Designing a minibinder against a Bacillota serine acetyltransferase

Target sequence: MATDIQAAYNGDPAAYSTDEIIFCYPGMFAITVYRIAHELFIMNVPMIPRIISEYAHSVTGIDIHPGATIGKHFFIDHGTGVVIGETTIIGDNVKIYQGVTLGGLSTRKGQQLKGVKRHPTIGNNVTIYSGTSVLGGETVIGDGATIGGNAFIVSSVSAGMKVSVKNPQLEYSPSPSQLKNSEYWDWVI

Starting binder: NLISDEFFDFLDDMQKEYIEEFKEYLEENGGGADDDEILDYFKDMADKMFDELRNFLRRIRRRQQ

Modelled complex:
Amino acid sequence: MATDIQAAYNGDPAAYSTDEIIFCYPGMFAITVYRIAHELFIMNVPMIPRIISEYAHSVTGIDIHPGATIGKHFFIDHGTGVVIGETTIIGDNVKIYQGVTLGGLSTRKGQQLKGVKRHPTIGNNVTIYSGTSVLGGETVIGDGATIGGNAFIVSSVSAGMKVSVKNPQLEYSPSPSQLKNSEYWDWVI
Amino acid sequence: NLISDEFFDFLDDMQKEYIEEFKEYLEENGGGADDDEILDYFKDMADKMFDELRNFLRRIRRRQQ
């Protein structure tokens, strides 16, 4: 089972004939386990939703919290490194790629957000490309939006919009090892 | 496309069936089985799910050839 899932991991279901749909197994496996875990989670079954979700995570590299609410026809492509948090809401016909995080913002209020909607809402017919983070309980990705790769989204995106990162700015500075060979050690203390 | 619709219908039906199977297992055995036994049952169920999915996709492939 695990070996077959790994072999399928490099497939792209959007490009596939029926012969190639088999290679989408990691995403389909993780989603199917999520569907089972979610049903148990809303029934307040203890432990088991987390146990089977962690099993799916260990096999696929895809971490879907059983508390998430996910609509029909959800797809995960490639999948490694996907994280979907407990209070995430996802509509119908959504597709996400590897390394996407649907998460909470770093909490300045800590435990006060426990039990609160703290993960984003994803509308219907949304595509989120690889490596993007969408963060925050008030962040909404509108229906039909397309989110390009490697973005950091902490504010809502209007329906039908396309978001992309263009030539992100890079910052260059001396490495800590070069600074250690100079006077900077004195002021750090 | 037509394969996409048939695939989604099959997947939805399969997921519903296995959700009910696992719920029934837990009702009948969950109070007496430990977590490792429950997980082993789930792993065996997951293997059957994938075999069923694999067989479905092979049938679809043959019809298109």
């Amino acid at each position: 089972m695990a070996t077959d899932i790994q072999a399928a991991y490099n497939g792209d279901p959007a490009a596939y004939s029926t012969d190639e749909i088999i290679f989408c197994y990691p995403g389909m496996f993780a989603i199917t386990v999520y569907r089972i875990a979610h049903e148990l989670f809303i029934m307040n079954v203890p432990m088991i939703p987390r146990i089977i979700s962690e099993y799916a995570h260990s096999v696929t590299g895809i971490d879907i919290h059983p508390g998430a609410t996910i609509g029909k026809h959800f797809f995960i492509d490639h999948g490694t490194g996907v994280v979907i948090g407990e209070t995430t809401i996802i509509g119908d016909n959504v597709k996400i790629y590897q390394g996407v995080t649907l998460g909470g913002l770093s909490t300045r209020k800590g435990q006060q957000l426990k039990g609160v909607k703290r993960h984003p809402t994803i509308g219907n017919n949304v595509t989120i490309y690889s490596g993007t983070s969408v963060l925050g309980g008030e962040t909404v990705i509108g229906d039909g939006a397309t989110i390009g790769g490697n973005a950091f989204i902490v504010s809502s995106v209007s329906a039908g919009m396309k978001v992309s990162v263009k030539n992100p700015q890079l910052e260059y500075s001396p490495s800590p090892s070069q600074l250690k060979n100079s006077e900077y050690w004195d002021w750090v203390i | 496309n037509l394969i996409s619709d048939e695939f989604f219908d099959f997947l939805d039906d399969m997921q519903k069936e296995y959700i009910e199977e696992f719920k029934e297992y837990l009702e009948e055995n969950g109070g007496g089985a430990d977590d490792d036994e429950i997980l082993d049952y789930f792993k065996d169920m997951a293997d059957k799910m994938f075999d069923e999915l694999r067989n479905f996709l092979r049938r679809i492939r043959r019809r298109q050839q």

Every structure and outcome here comes from a computer prediction, not an experiment.

Step 1. Problem: In binder helix 2, F50 rests against target Y25 and F29, L53 meets target M28, and D36 has no lasting contact. What does D36E/F50Q/L53Q do? Solution: Predicted binding is much stronger, and this becomes the parent, the best design so far. Q50 keeps target F29, Q53 reaches target Y25 and M28, and E36 stays clear. Glutamine may suit this patch by combining a nonpolar stem with a polar tip, though no mutation is tested alone.

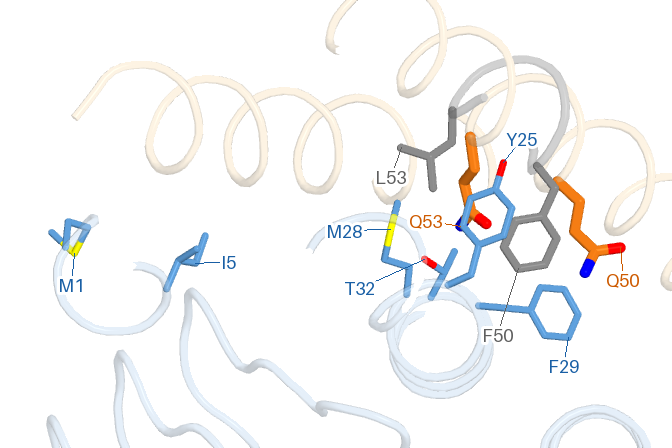
F50Q and L53Q near target Y25, M28 and F29, with old side chains gray, new ones orange and target residues blue. Dashes in these pictures mark polar contacts in a single prediction; the description keeps to bonds found in a majority of the models.

Step 2. Problem: Binder Q15 in helix 1 touches target T32 and R35; in helix 2, D35 meets target I51, and Q53 meets target Y25 and M28. How does Q15Y/D35A/Q53Y fare? Solution: It scores far below the parent and is dropped. The binder shifts: Y15 adds target I31, A35 only grazes I51, and Y53 trades Y25 for C24. The bulky tyrosines may push the helices out of place.

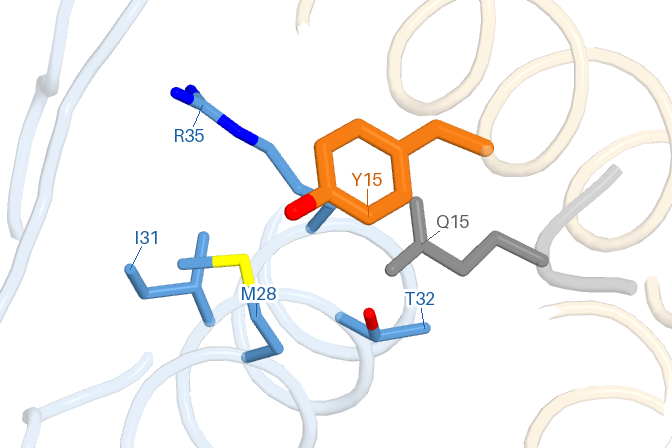
Q15Y beside target I31, T32 and R35.

Step 3. Problem: Binder F22 in helix 1 sits among target I36, L40, I48 and I52, while K23 touches target M43, and K43 in helix 2 touches target Y55. What follows from F22M/K23Y/K43R? Solution: Predicted binding is far weaker, so the parent stays. Y23 gains a hydrogen bond to target E39, but M22 loses I48 and I52, and R43 leaves Y55. Methionine probably fills this hydrophobic hollow less well than a ring.

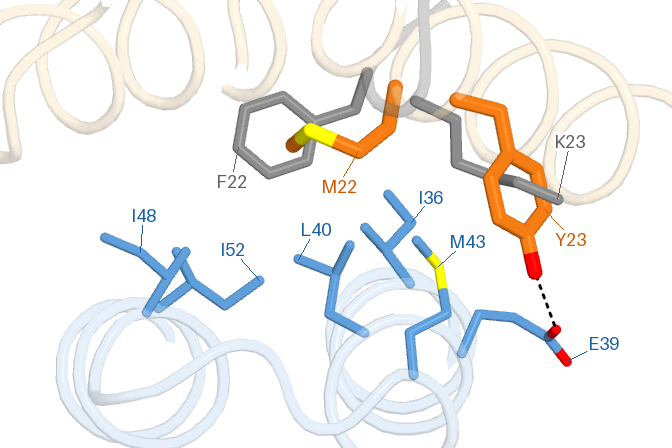
F22M and K23Y with target I36, E39, L40, M43, I48 and I52.

Step 4. Problem: Along binder helix 1, F8 contacts target H73, L11 contacts M28, and Q15 contacts T32 and R35. What is the effect of F8L/L11I/Q15A? Solution: It scores about level with the parent, which is kept. L8 adds target F75, I11 retains M28, and A15 gives up T32. Binder D9 and D12 form hydrogen bonds to target H73, so gains and losses may cancel.

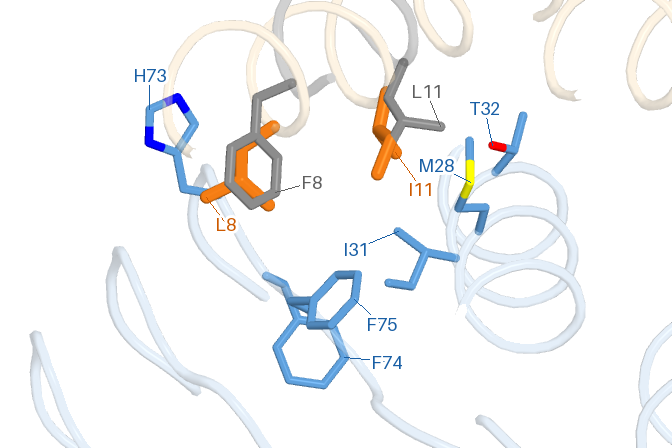
F8L and L11I near target M28, H73 and F75.

Step 5. Problem: Binder L26 in helix 1 touches target L40. In helix 2, F42 nestles among target V33, I36, I52 and Y55, R61 touches target T18, and Q64 hydrogen-bonds to that threonine's backbone. What about L26F/F42K/R61L/Q64L? Solution: The set is predicted to destabilize the complex greatly and is discarded. No reliable placement emerges, so new contacts are unknown. Burying a charged lysine in the hydrophobic pocket is a plausible cause.

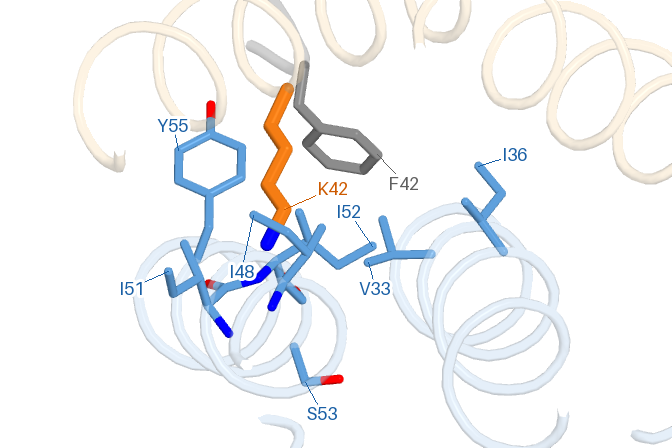
F42K, overlaid on the parent's pose, among target V33, I36, I52 and Y55.

Step 6. Problem: In binder helix 1, F7 lies against target C24, M28 and F75, and M14 against T32; D35 in helix 2 meets target I51. How does F7Y/M14Q/D35L compare? Solution: Predicted binding is stronger, giving a new parent. Y7 keeps target M28 and F75, Q14 merely brushes T32, and L35 keeps I51. Leucine seems a natural neighbor for isoleucine, but the contacts do not explain the gain.

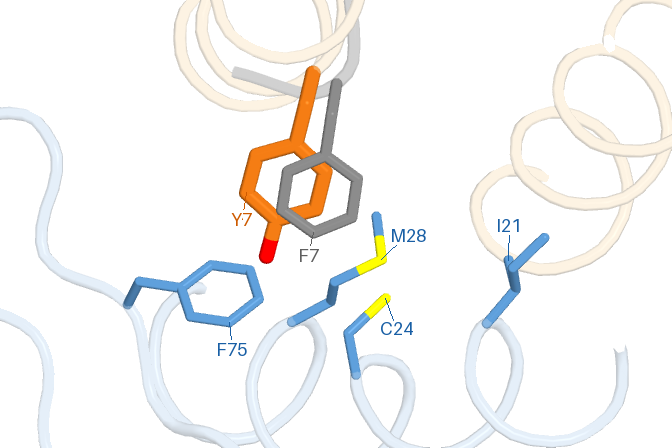
F7Y beside target C24, M28 and F75.

Step 7. Problem: In binder helix 1, S4 has no stable partner and Q15 touches target T32 and R35; R54 in helix 2 touches target Y25. What does S4V/Q15V/R54E change? Solution: Predicted binding is essentially unchanged, and the parent stands. V4 reaches target Y16, V15 keeps both partners, and E54 lets go of Y25. Compact valine appears able to stand in for glutamine at 15.

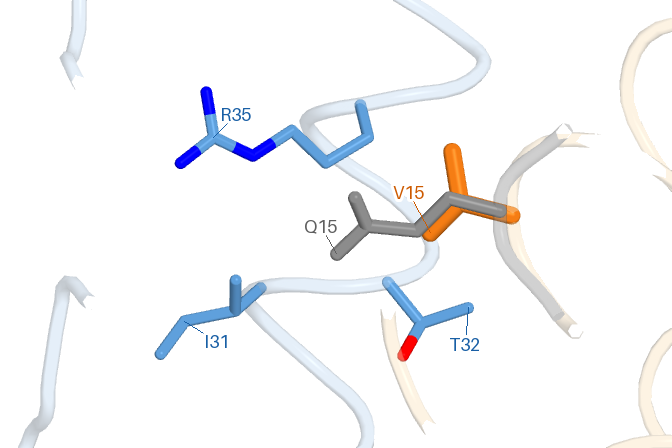
Q15V beside target I31, T32 and R35.

Step 8. Problem: In binder helix 1, F8 meets target H73 and F75, and L11 meets M28. F42 in helix 2 contacts target V33, I52 and Y55, while the terminal Q65 is free. How does F8Y/L11Y/F42V/Q65V score? Solution: It falls far below the parent and is set aside, with no dependable docked structure. Valine may leave the pocket underfilled, which together with step 5 suggests that 42 needs hydrophobic bulk. Crowding by the tyrosines could also contribute.

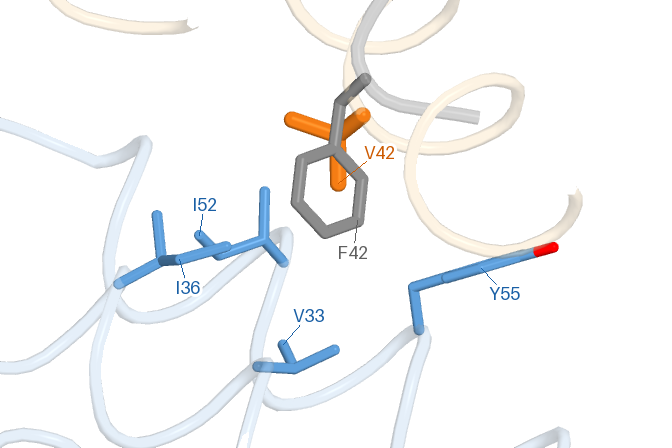
F42V, overlaid on the parent's pose, among target V33, I36, I52 and Y55.

Step 9. Problem: In binder helix 1, Q15 touches target T32 and R35, and I19 touches R35, I36 and E39. In helix 2, R54 meets target Y25 and Q64 lacks a regular partner. What comes of Q15V/I19G/R54E/Q64L? Solution: The set is predicted to stabilize the complex and is carried forward. V15 and E54 keep the old partners, G19 only skims target I36, and L64 settles against target T18 and I21. Since Q15V and R54E were part of the neutral step 7, the gain may come from the new leucine contact, reduced bulk at 19, or retaining S4.

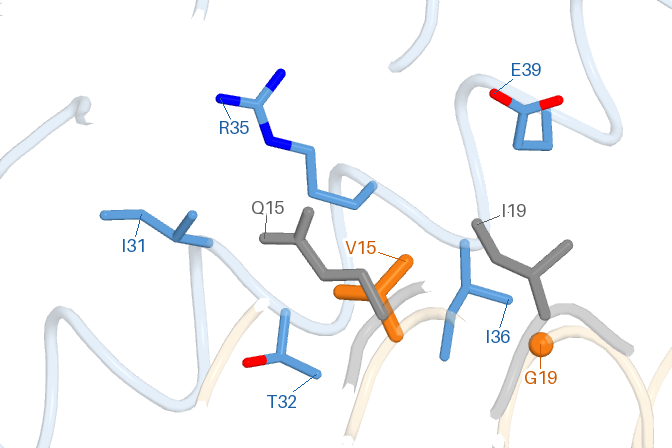
Q15V and I19G near target T32, R35, I36 and E39.

Step 10. Problem: In binder helix 1, S4 touches target Y16, and Y7 spans target Y16, C24, M28 and F75. In helix 2, I38 meets target I48 and E54 meets Y25. What does S4V/Y7L/I38K/E54P do? Solution: Predicted binding is much weaker, and the parent remains. The binder cannot be placed with confidence. Losing the ring at 7, putting a charge beside target I48, or disrupting the helix with proline could each be responsible.

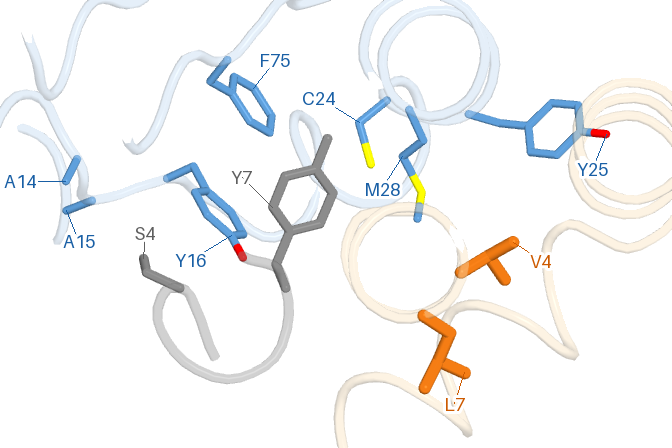
Y7L and S4V, overlaid on the parent's pose, near target Y16, C24, M28 and F75.

Step 11. Problem: In binder helix 2, M45 grazes target I36, E54 touches target Y25, and L57 lies across target C24, Y25 and M28. How does M45V/E54L/L57M fare? Solution: It scores about the same as the parent and is not adopted. V45 loses contact, L54 keeps target Y25, and M57 touches I21 and M28. Flexible, nonpolar methionine seems an adequate substitute at 57.

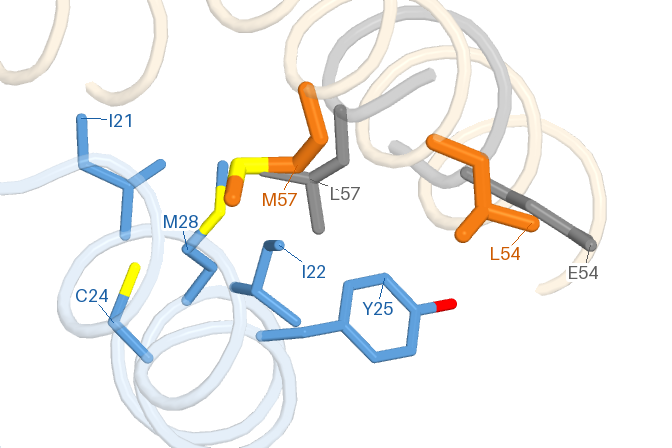
L57M and E54L near target I21, C24, Y25 and M28.

Step 12. Problem: In binder helix 2, K43 touches target Y55, and L57 touches C24, Y25 and M28. Q53 lies against target Y25, M28 and F29, hydrogen-bonding to T32 and the F29 backbone. What follows from K43W/Q53Y/L57I? Solution: A large destabilization of the complex is predicted, so the parent is kept. W43 retains target Y55, and I57 exchanges its partners for target I22. Y53 still bonds to T32 but not to the backbone, and binder Q50 loses a hydrogen bond to target Y25. As in step 2, tyrosine may be too bulky at 53, though it is never tested alone.

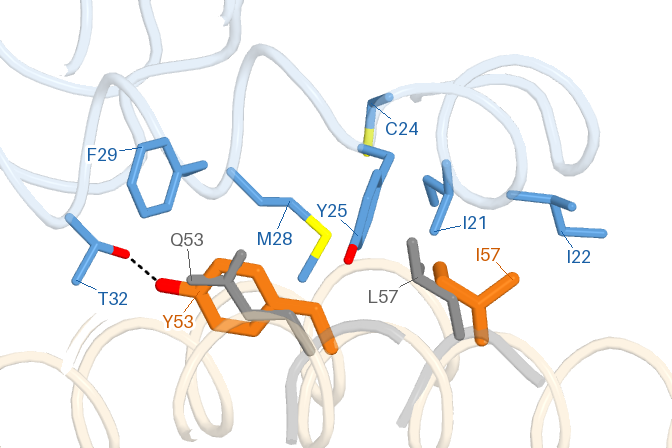
Q53Y and L57I near target I22, Y25, M28, F29 and T32.

Step 13. Problem: In binder helix 1, L11 contacts target M28 and K23 contacts L40; R61 in helix 2 brushes target I22. What is the effect of L11F/K23Q/R61F? Solution: It scores below the parent and is dropped. F11 moves to target I31, T32 and R35, Q23 keeps L40, and F61 makes only glancing contacts. Binder Q50 and Q53 lose their hydrogen bonds to target Y25 and F29, so a ring at 11 may disturb the neighboring helix.

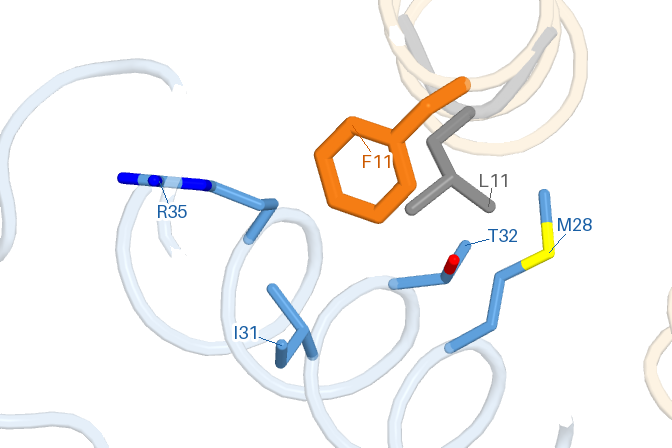
L11F near target M28, I31, T32 and R35.

Step 14. Problem: In binder helix 1, S4 touches target Y16 and F22 touches L40, I48 and I52; F56 in helix 2 skims target M28. How does S4A/F22W/F56L compare? Solution: Predicted binding is weaker, leaving the parent in place. A4 loses target Y16, W22 trades L40 for I36, and L56 still skims M28. Tryptophan may be oversized for the hollow, though the lost Y16 contact could matter too.

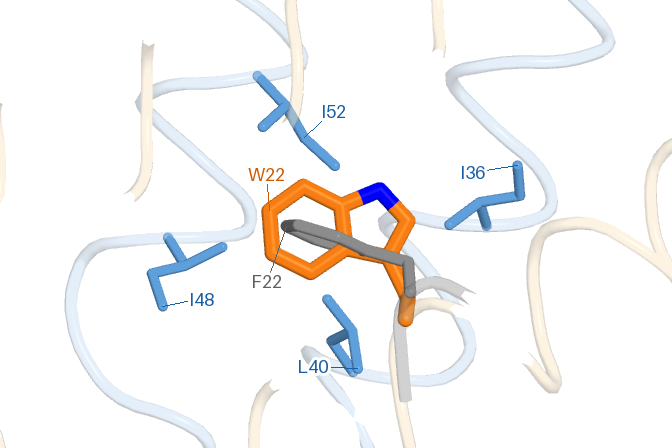
F22W among target I36, L40, I48 and I52.

Step 15. Problem: In binder helix 2, L35 meets target M47 and I51, and I60 meets I21. Q50 lies against target Y25 and F29, hydrogen-bonding to the former. What about L35D/Q50R/I60L? Solution: It scores roughly even with the parent, which stays. D35 keeps only target I51, R50 keeps only F29, and L60 loosens from I21. New contacts from binder L39 to target Y55 and binder M49 to target F29 may compensate. Neither leucine at 35 nor the Q50 hydrogen bond appears essential.

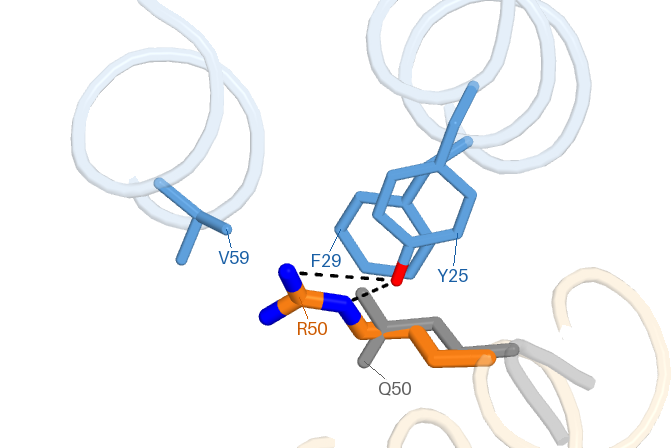
Q50R near target Y25, F29 and V59.

Step 16. Problem: In binder helix 1, S4 touches target Y16 and Y18 grazes target I36; E54 in helix 2 touches target Y25. How does S4V/Y18M/E54F fare? Solution: It is predicted to destabilize the complex and is not kept. V4 loses target Y16, M18 remains peripheral, and F54 only brushes Y25. Binder Q50 and Q53 lose their hydrogen bonds to target Y25 and F29. Since S4V was tolerated in step 7, the ring at 54 or M18 may be responsible.

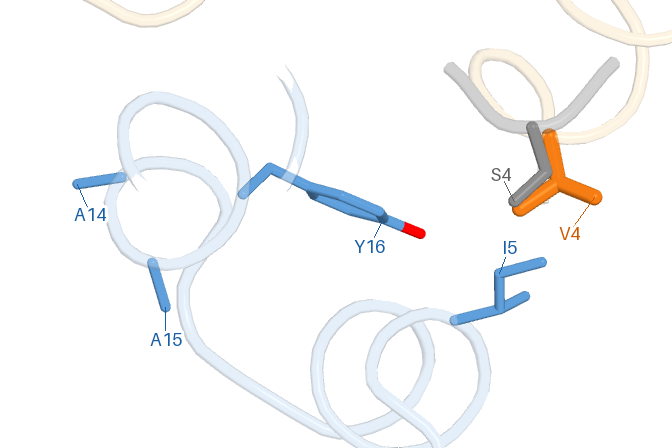
S4V near target A14, A15 and Y16.

The best design comes from step 9 and combines the mutations of steps 1, 6 and 9. It scores far above the start, and its interface is predicted with confidence.

Final binder: NLISDEYFDFLDDQVKEYGEEFKEYLEENGGGADLEEILDYFKDMADKMQDEQENFLRRIRRRLQ

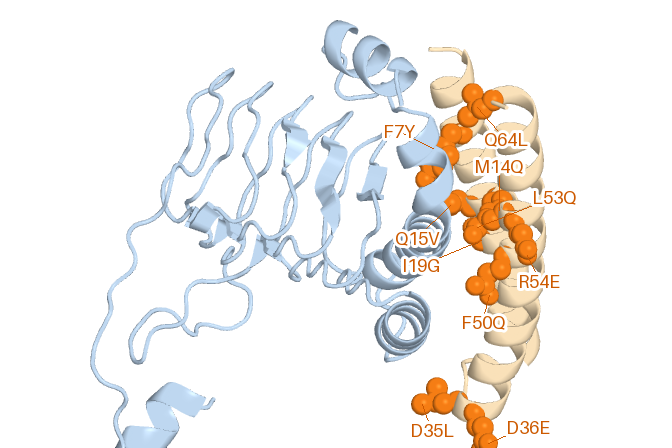
The final complex, with the target pale blue, the binder pale orange and side chains that differ from the start as orange spheres.

The predictions favor a mostly hydrophobic face with well-placed polar groups, although every mutation was tested alongside others. Phenylalanine suits binder 22, against target L40, I48 and I52, and binder 42, against target V33, I52 and Y55. Glutamine suits binder 53, where it hydrogen-bonds to target T32 and the F29 backbone, while binder 50, beside target F29, accepts glutamine or arginine. The modelled interface is completed by an aromatic residue at binder 7 near target M28 and F75, aliphatic side chains at binder 11 and 57 on target M28, a compact residue at binder 15 by target R35, and leucine at binder 64 by target T18 and I21.

The predictions argue against sets that replace binder F22 or F42, put aromatic rings at binder 11, 15 or 53, place lysine against the target's hydrophobic patch, or introduce proline into helix 2.